# Design review: a minibinder against a DUF4376 protein

The target is a DUF4376 domain-containing protein from Pseudomonadota, and the sequence shown may be just one of its domains.

Target sequence: MGWKNVKDHYRITHIVQVVTDAICIGSPYVYNLIEISLDGRILKRYDERRNEHLERIMREMDADLDVLKRLVQAPDIFANSITVYTWEGAKILEKQCEVFGWPNVTHDGCLMYKNTFSLDKAEVISWAKISAERGVKNAQEVLNRHQKQLQESQEYLDACRLQLDALSADYPENE

Starting binder, 64 residues: MSDVLEIEDIMLDGDDVYFDADEIYQETDDPIIKKLLEKAMQEIENILRPFAKIRGILEAREAQ

Here is the predicted structure of the unmutated complex.
């Protein structure tokens, strides 16, 4: 996927990354102001809004959509290959980048967040374990709350059954 | 629609200011200026978090 081809050709100063099989142009807090599909179609546009750099990018892409398509479908060329580590779930991933660290992007288009990417594999393994431990703790707390709610509902049901039983025993008419 | 897009543009503007500050930070050798820019950049991040929450609320309401 040619995320770098797109960034370089249109002189994009904003972050260009790959998220969910689309090239996304944006900023850290709004990552997907423009979205481009794997086959070079514009999926999300930045039109008639106040950021002139993004408006310029839209105009340049519209001027020749075949160029955009070719940029996306051509392989990127990288000047450097630095090994960086991150994790996804239970897997430690090895990736390559030209320049390490946020707000830079790996060869495959991943934005390198400071708390999940490191040159040190052991550090990433440690972070992944800490994240999983926090998830277990949070999931246990949620489970405990639901168990307490279930117990309270059972107690209420039992109290209502005792009341009905007492009424049935003391006032058997109308049965 | 226009409220969500307006919040997004506010957040984009804040991110742009952050990166402009970072550019000056990389170019200066003055340690006093560097320290002040670090503080300013952190404060920009703190301001943007509430806007991200506002965008989430507005998006959820529009989905209904």
């Amino acid at each position: 996927m040619g995320w770098k081809n797109v960034k370089d050709h249109y002189r994009i100063t904003h972050i260009v990354q790959v998220v969910t099989d689309a090239i996304c142009i944006g900023s850290p807090y709004v990552y997907n102001l423009i979205e481009i599909s794997l086959d070079g179609r514009i999926l999300k546009r930045y039109d008639e809004r106040r950021n002139e750099h993004l408006e310029r990018i839209m105009r340049e892409m519209d001027a020749d959509l075949d160029v955009l398509k070719r940029l996306v479908q051509a392989p990127d060329i990288f000047a450097n290959s630095i090994t960086v580590y991150t994790w996804e779930g239970a897997k430690i991933l090895e990736k390559q980048c030209e320049v390490f660290g946020w707000p830079n992007v790996t060869h495959d288009g991943c934005l390198m967040y400071k708390n999940t990417f490191s040159l040190d594999k052991a550090e990433v393994i440690s972070w992944a374990k800490i994240s999983a431990e926090r998830g277990v703790k949070n999931a246990q707390e949620v489970l405990n709350r639901h168990q307490k709610q279930l117990q309270e509902s059972q107690e209420y049901l039992d109290a209502c059954r005792l009341q009905l039983d007492a009424l049935s025993a003391d006032y058997p008419e109308n049965e | 629609m226009s409220d969500v897009l307006e919040i997004e543009d506010i957040m984009l503007d804040g991110d742009d200011v952050y990166f402009d500050a970072d550019e000056i930070y990389q170019e200066t050798d003055d340690p006093i200026i560097k320290k002040l820019l670090e503080k300013a950049m952190q404060e920009i991040e703190n301001i943007l978090r509430p806007f991200a929450k506002i965008r989430g609320i507005l998006e959820a309401r529009e989905a209904q």

The site is made mostly of loops. Target residues Ser27, Pro28, Tyr29 and Val30 form its centre, near the strand residue Leu33. One flank offers Tyr46, Arg49, Arg50 and Asn51, and the other Trp102 and Pro103. The binder lays its first helix across this surface, while its second helix meets target Tyr29.

All structures and binding outcomes here are computed predictions, not measurements. Each step applies several swaps to the incumbent, the best design so far. Swapped residues always belong to the binder, and the partners they contact belong to the target.

## The central loop and its surroundings

Step 1 puts serine in place of Ile10 and alanine in place of Asp15. Ile10 only grazes target Arg50, whereas Asp15 rests against target Ser27, Pro28 and Tyr29, hydrogen bonding to Ser27 and the Tyr29 backbone. Carrying these swaps, the binder is predicted to attach far less firmly. No reliable bound arrangement emerges. Losing the hydrogen bonds may contribute, as may losing an isoleucine that could support the binder's fold.

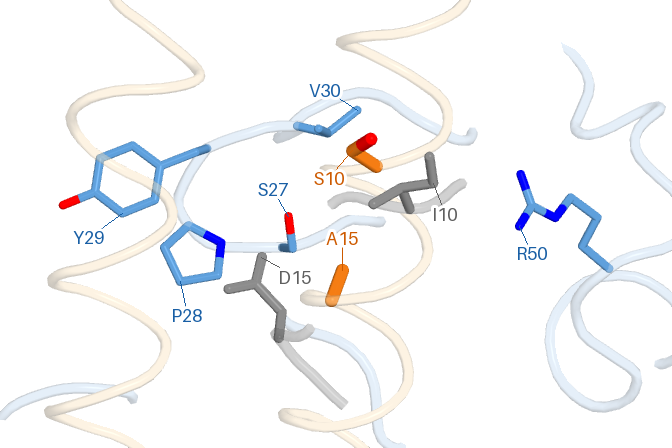
Alanine in place of Asp15 and serine in place of Ile10, with old side chains gray, new ones orange, and target Ser27 to Val30 and Arg50 blue. Only one of the repeated predictions is pictured each time, with dashes for its possible hydrogen bonds; some don't hold up in repeat predictions, and the text doesn't count them.

Step 2 pairs alanine in place of Asp15 with methionine in place of Leu48, which leans on target Tyr29. If tested, this variant is expected to come out about level with the incumbent, which stays. Both new side chains contact Tyr29, although binder Ala52 loses its contact there. Asp15 is thus dispensable in this setting, suggesting either that Ser10 did much of the earlier damage or that methionine compensates.

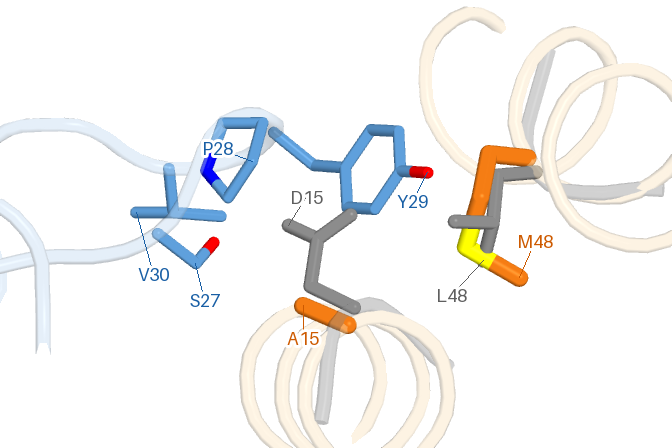
Alanine in place of Asp15 and methionine in place of Leu48, beside target Ser27 to Val30.

Step 3 changes the same loop contacts, with isoleucine in place of Asp15 and arginine in place of Leu48. Predicted engagement of the target wanes sharply, and the binder cannot be placed with confidence. A branched side chain unable to hydrogen bond may fit poorly against the loop, and arginine may be too polar to cover target Tyr29.

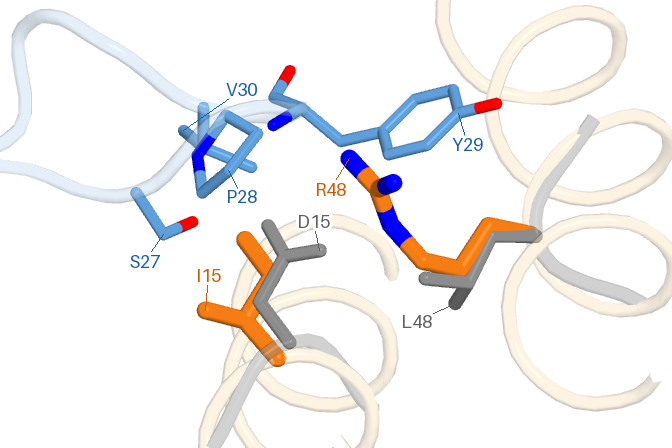
Isoleucine in place of Asp15 and arginine in place of Leu48, overlaid on the incumbent's pose beside target Ser27 to Val30.

Step 4 puts glutamate in place of Leu5, isoleucine in place of both Leu12 and Phe19, and methionine in place of the binder's Arg49. Leu5 contacts the target's Arg49; Leu12 sits among target Leu33, Tyr46 and Asn51; Phe19 covers target Pro28, Trp102 and Pro103; and binder Arg49 skims Tyr29. Predicted affinity after these swaps is reduced. Glu5 and Met49 behave like their predecessors, but Ile12 keeps only Leu33, and Ile19 hardly reaches Pro28 and Trp102. Isoleucine, which branches close to the backbone, probably fills these spaces less well.

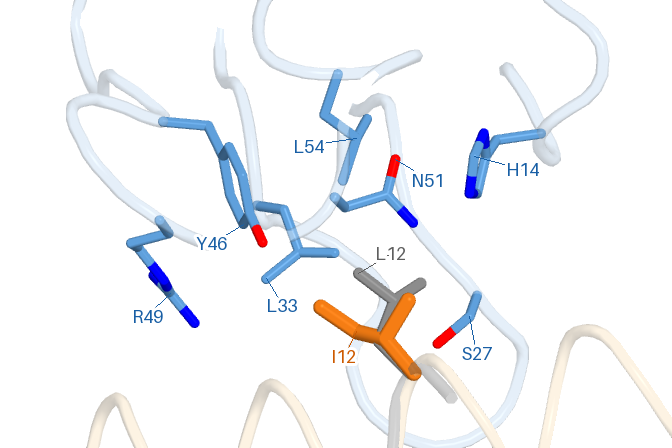
Isoleucine in place of Leu12, among target residues including Leu33, Tyr46 and Asn51.

## Target Tyr29 and Arg49

Step 5 puts histidine in place of Glu45, which only brushes target Tyr29, and lysine in place of Arg55, which hydrogen bonds to that tyrosine's backbone. With this pair, the binder is predicted to attach more firmly, and it becomes the incumbent. His45 lies against Tyr29 and hydrogen bonds to it through side chain and backbone, while Lys55 gives up the arginine's bond. Binder Asp9 also gains packing with target Tyr46, and binder Phe19 with target Ile15. The histidine ring is the likelier source of the gain, though it is not tested alone.

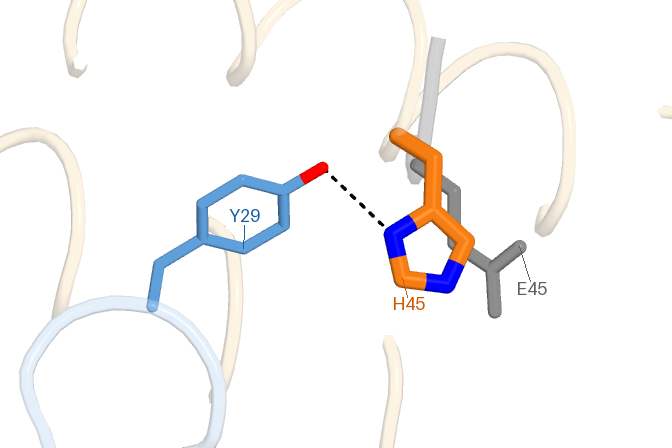
Histidine in place of Glu45, beside target Tyr29.

Step 6 combines glutamate in place of Leu5, which contacts target Arg49, with alanine in place of Asp15, which bonds to the central loop. In a test, this variant is expected to fall behind the incumbent. Glu5 preserves the Arg49 contacts, but Ala15 scarcely meets the loop, and binder His45 loses its backbone bond to Tyr29. Removing the aspartate appears costly here, with leucine still at binder position 48.

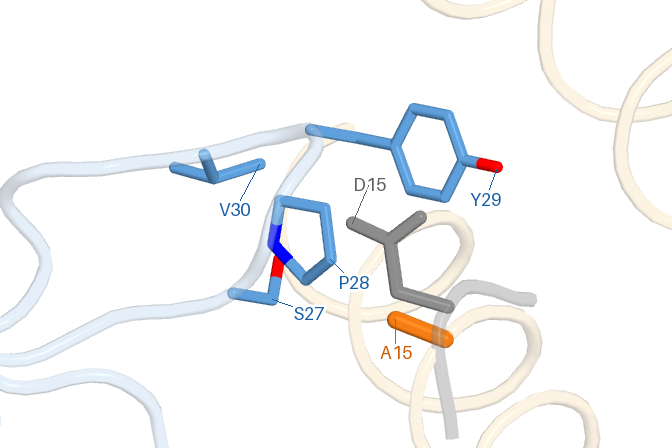
Alanine in place of Asp15, facing target Ser27 to Val30.

Step 7 brings glutamate in place of Leu5, isoleucine in place of Ala40, and methionine in place of both Leu48 and Ala52. Leu5 meets target Arg49, Ala40 has no lasting partner, Leu48 rests on target Tyr29, and Ala52 now just skims it. Modelled engagement intensifies, and all four swaps are carried forward. Both methionines press against Tyr29, Glu5 keeps the Arg49 contacts, and Ile40 stays off the interface. Fuller, flexible packing around the tyrosine plausibly outweighs two losses: the His45 backbone bond and the contact of binder Phe19 with target Ile15.

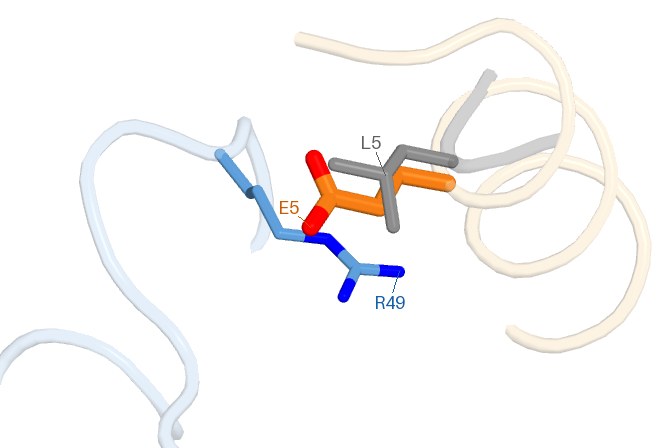
Glutamate in place of Leu5, beside target Arg49.

## The flank at target Pro28 and Trp102

Step 8 puts methionine in place of Phe19, glycine in place of Glu43 and alanine in place of Gly56. Only Phe19 has steady partners, target Pro28, Trp102 and Pro103. Computed affinity improves, making this the incumbent. Met19 lies on Trp102 and Pro103, and the other two remain away from the target. The contacts do not explain the gain, which could reflect methionine's adaptable shape or a change within the second helix.

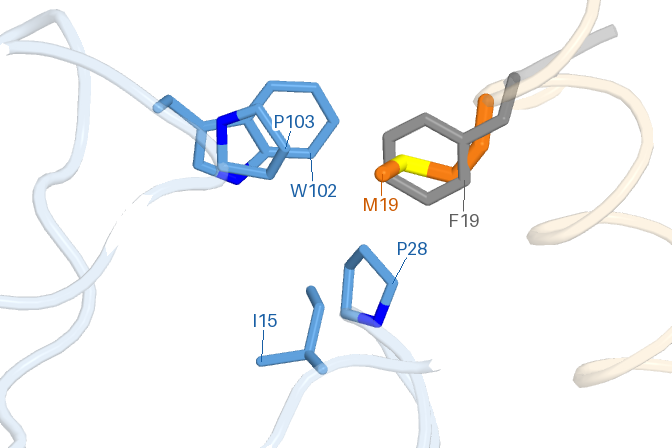
Methionine in place of Phe19, with target Ile15, Pro28, Trp102 and Pro103.

Step 9 introduces leucine in place of Tyr18, asparagine in place of Gln26 and isoleucine in place of Asn46. Tyr18 leans on target Trp102, while the others make no persistent contact. Carrying these swaps, the binder is expected to hold more firmly, and all three are kept. Leu18 settles on target Pro28, binder Met19 gains target Ile15, and Asn26 and Ile46 remain without partners. The smaller leucine may let this end of the helix seat more snugly.

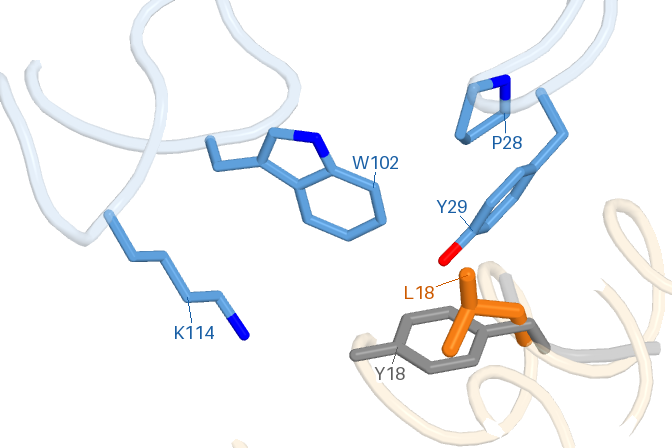
Leucine in place of Tyr18, with target Pro28, Tyr29, Trp102 and Lys114.

Step 10 puts glutamate in place of Asp13, arginine in place of Leu18 and glutamate in place of His45. Asp13 forms a salt bridge with target Arg50, Leu18 covers Pro28, and His45 holds Tyr29. If tested, the variant is predicted to trail the incumbent. Both glutamates retain those interactions, but Arg18 makes only glancing contacts, and binder Asp9 loses its hold on Arg50. Trading a compact hydrophobic group for a long charged one at Pro28 is a plausible cause.

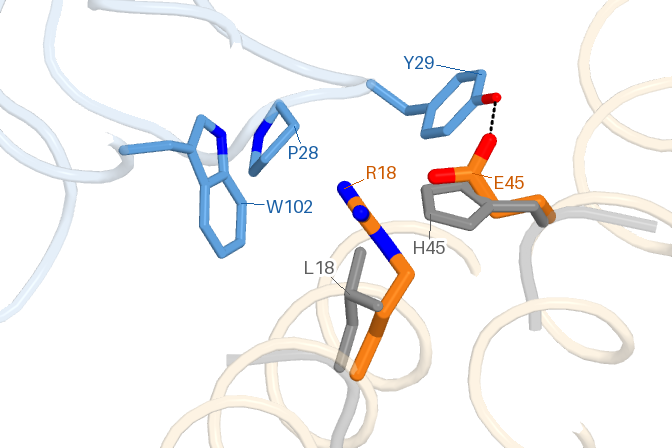
Arginine in place of Leu18 and glutamate in place of His45, with target Pro28, Tyr29 and Trp102.

Step 11 uses glutamine in place of Glu5, phenylalanine in place of Glu6, arginine in place of Leu18 and asparagine in place of Asp22. Glu5 contacts target Arg49, Glu6 has no steady partner, and Leu18 covers Pro28. Asp22 now rests on target Trp102 and forms a salt bridge with Lys114. Predicted engagement wanes. Gln5 keeps its contacts, Phe6 grazes Arg50, Arg18 lies on Tyr29 and Trp102 instead of Pro28, and Asn22 loses the bridge. Binder Glu8 and Asp9 also lose bonds to target Lys44 and Arg50, respectively. Arg18, shared with the previous step, is again a suspect.

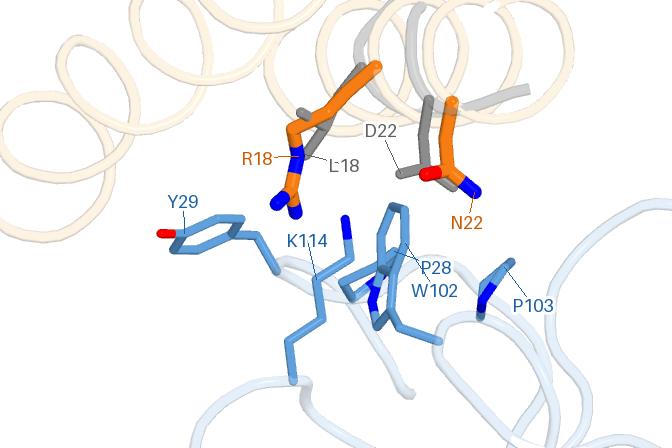
Arginine in place of Leu18 and asparagine in place of Asp22, with target Pro28, Tyr29, Trp102, Pro103 and Lys114.

Step 12 puts tyrosine in place of Asp16, asparagine in place of Asp22 and alanine in place of Glu23. Asp16 lightly touches target His14 and Asn51, Asp22 meets Trp102 and Lys114, and Glu23 has no regular contact. Predicted affinity is essentially unchanged, so the incumbent stays. Tyr16 hydrogen bonds to His14 and Asn51 and lies against His14, Asn22 trades the salt bridge for a hydrogen bond, and Ala23 gains no partner. Gains and losses may cancel, or each may be small.

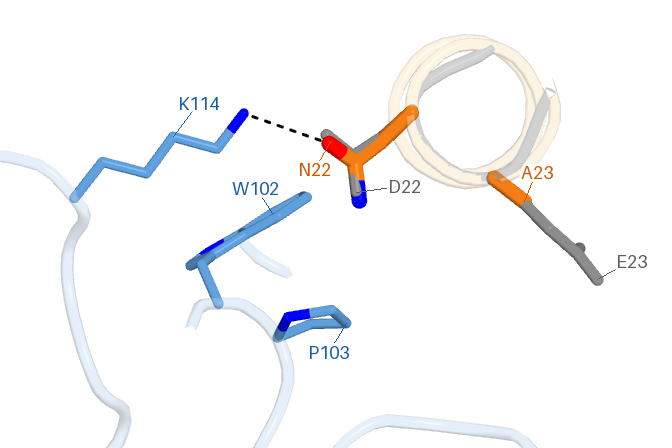
Asparagine in place of Asp22 and alanine in place of Glu23, with target Trp102, Pro103 and Lys114.

## From the arginine flank to the central loop

Step 13 puts tyrosine in place of Met1, glutamate in place of Asp9 and phenylalanine in place of Met48. Met1 rests on target Arg49 and Met48 on Tyr29. Asp9 forms a salt bridge with target Arg49, a hydrogen bond with Tyr46 and a backbone bond with Arg50. So altered, the binder is predicted to attach far less firmly. Tyr1 contacts both arginines, Phe48 still meets Tyr29, and Glu9 loses only the backbone bond. However, the salt bridge to Arg50 passes from binder Asp13 to Glu6, and binder Leu18 leaves Pro28. The larger side chains may be nudging the first helix out of position.

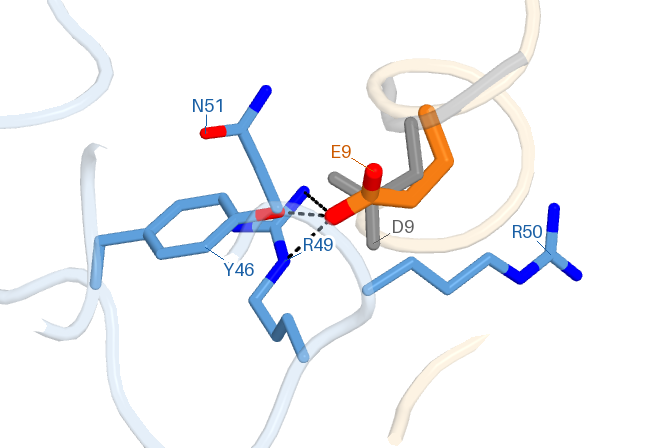
Glutamate in place of Asp9, with target Tyr46, Arg49, Arg50 and Asn51.

Step 14 brings proline in place of Leu12, lysine in place of Asp15 and alanine in place of Lys55. Leu12 contacts target Leu33 and Asn51, Asp15 bonds to the central loop, and Lys55 brushes Val30. If tested, this variant is expected to finish far behind the incumbent. No dependable complex is predicted. Proline probably disrupts the helix, and lysine cannot accept hydrogen bonds as aspartate does.

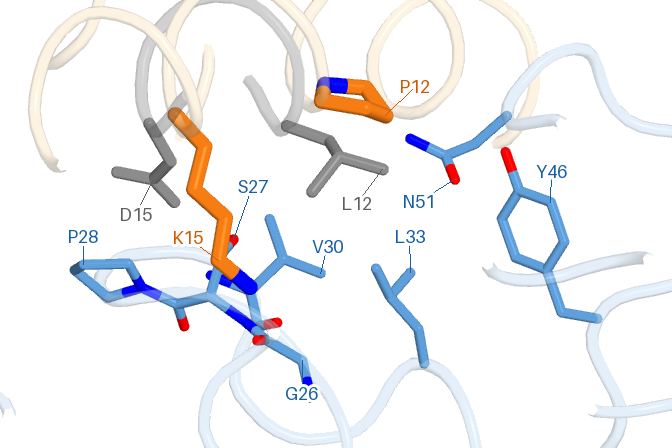
Lysine in place of Asp15 and proline in place of Leu12, overlaid on the incumbent's pose near target Ser27, Pro28, Leu33 and Asn51.

Step 15 puts glutamine in place of Glu5, glutamate in place of Asp13, lysine in place of Asp29 and glutamate in place of Met41. Glu5 meets target Arg49 and Asp13 pairs with Arg50, while the others lack steady partners. Modelled engagement persists about unchanged, and the incumbent stays. Gln5 keeps its contacts and Lys29 makes none. Glu13 and binder Asp9 loosen their hold on Arg50, which a new salt bridge from Glu41 to target Lys114 may offset.

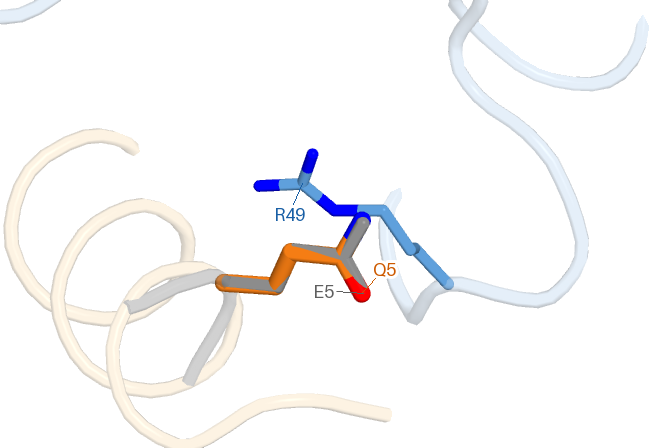
Glutamine in place of Glu5, beside target Arg49.

Step 16 uses glycine in place of Glu5, phenylalanine in place of Met11 and lysine in place of Met48. Glu5 contacts target Arg49, both methionines meet Tyr29, and Met11 also reaches Val30. Predicted affinity is greatly reduced, with no trustworthy pose to inspect. Glycine may fray the helix, phenylalanine may crowd the loop, and lysine, like arginine earlier, brings charge to an apparently hydrophobic position.

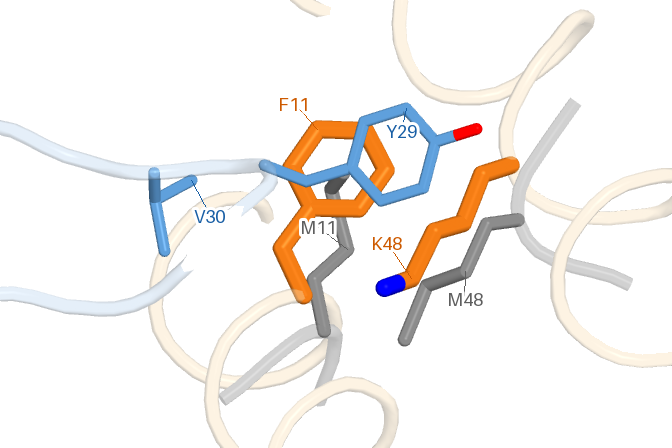
Phenylalanine in place of Met11 and lysine in place of Met48, with target Tyr29 and Val30.

Step 17 puts tyrosine in place of His45, tryptophan in place of Met48 and tyrosine in place of Lys55. His45 and Met48 hold target Tyr29, and Lys55 skims Val30. Carrying these swaps, the binder is predicted to attach much less firmly. Tyr45 and Trp48 still touch Tyr29, but the histidine's hydrogen bond is gone, Tyr55 only grazes target Asn32, and binder Leu18 leaves Pro28. As in step 13, added bulk may displace the first helix.

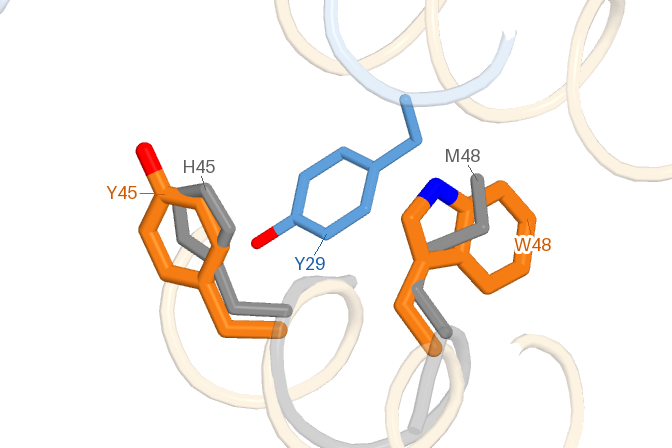
Tyrosine in place of His45 and tryptophan in place of Met48, beside target Tyr29.

## The whole interface

The best design is the incumbent from step 9, which accumulates the swaps of steps 5, 7, 8 and 9. It is predicted to bind far better than the starting binder, and its interface is modelled with confidence.

Final sequence: MSDVEEIEDIMLDGDDVLMDADEIYNETDDPIIKKLLEKIMQGIHIIMRPFMKIKAILEAREAQ

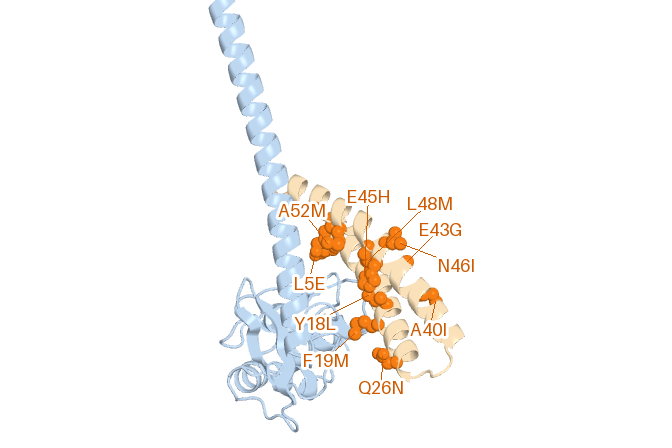
The final complex, with the target pale blue, the binder pale orange and side chains that differ from the start as orange spheres.

Because every step changes several residues, preferences at single positions are inferences. At the centre, the predictions favor surrounding target Tyr29 with flexible hydrophobic side chains, binder Met11, Met48 and Met52, alongside a hydrogen-bonding His45. They also favor binder Leu12 against target Leu33, and binder Asp15 bonded to the central loop, although alanine is tolerated there when paired with Met48.

On the basic flank, the favored pattern is acidic: binder Glu8, Asp9 and Asp13 face target Lys44, Arg49 and Arg50. Binder position 5 bonds through its backbone and appears to accept leucine, glutamate or glutamine. On the other flank, binder Leu18 and Met19 give nonpolar cover to target Ile15, Pro28, Trp102 and Pro103, with an acid or amide at binder position 22 meeting target Lys114.

The predictions disfavor binders carrying a positive charge or an aromatic ring at position 48, arginine at 18, isoleucine or lysine at 15, isoleucine at 12 and 19, or proline within the first helix. Serine at 10 and larger side chains at 9 or 11 also warrant caution, each appearing only in a design predicted to bind far less well.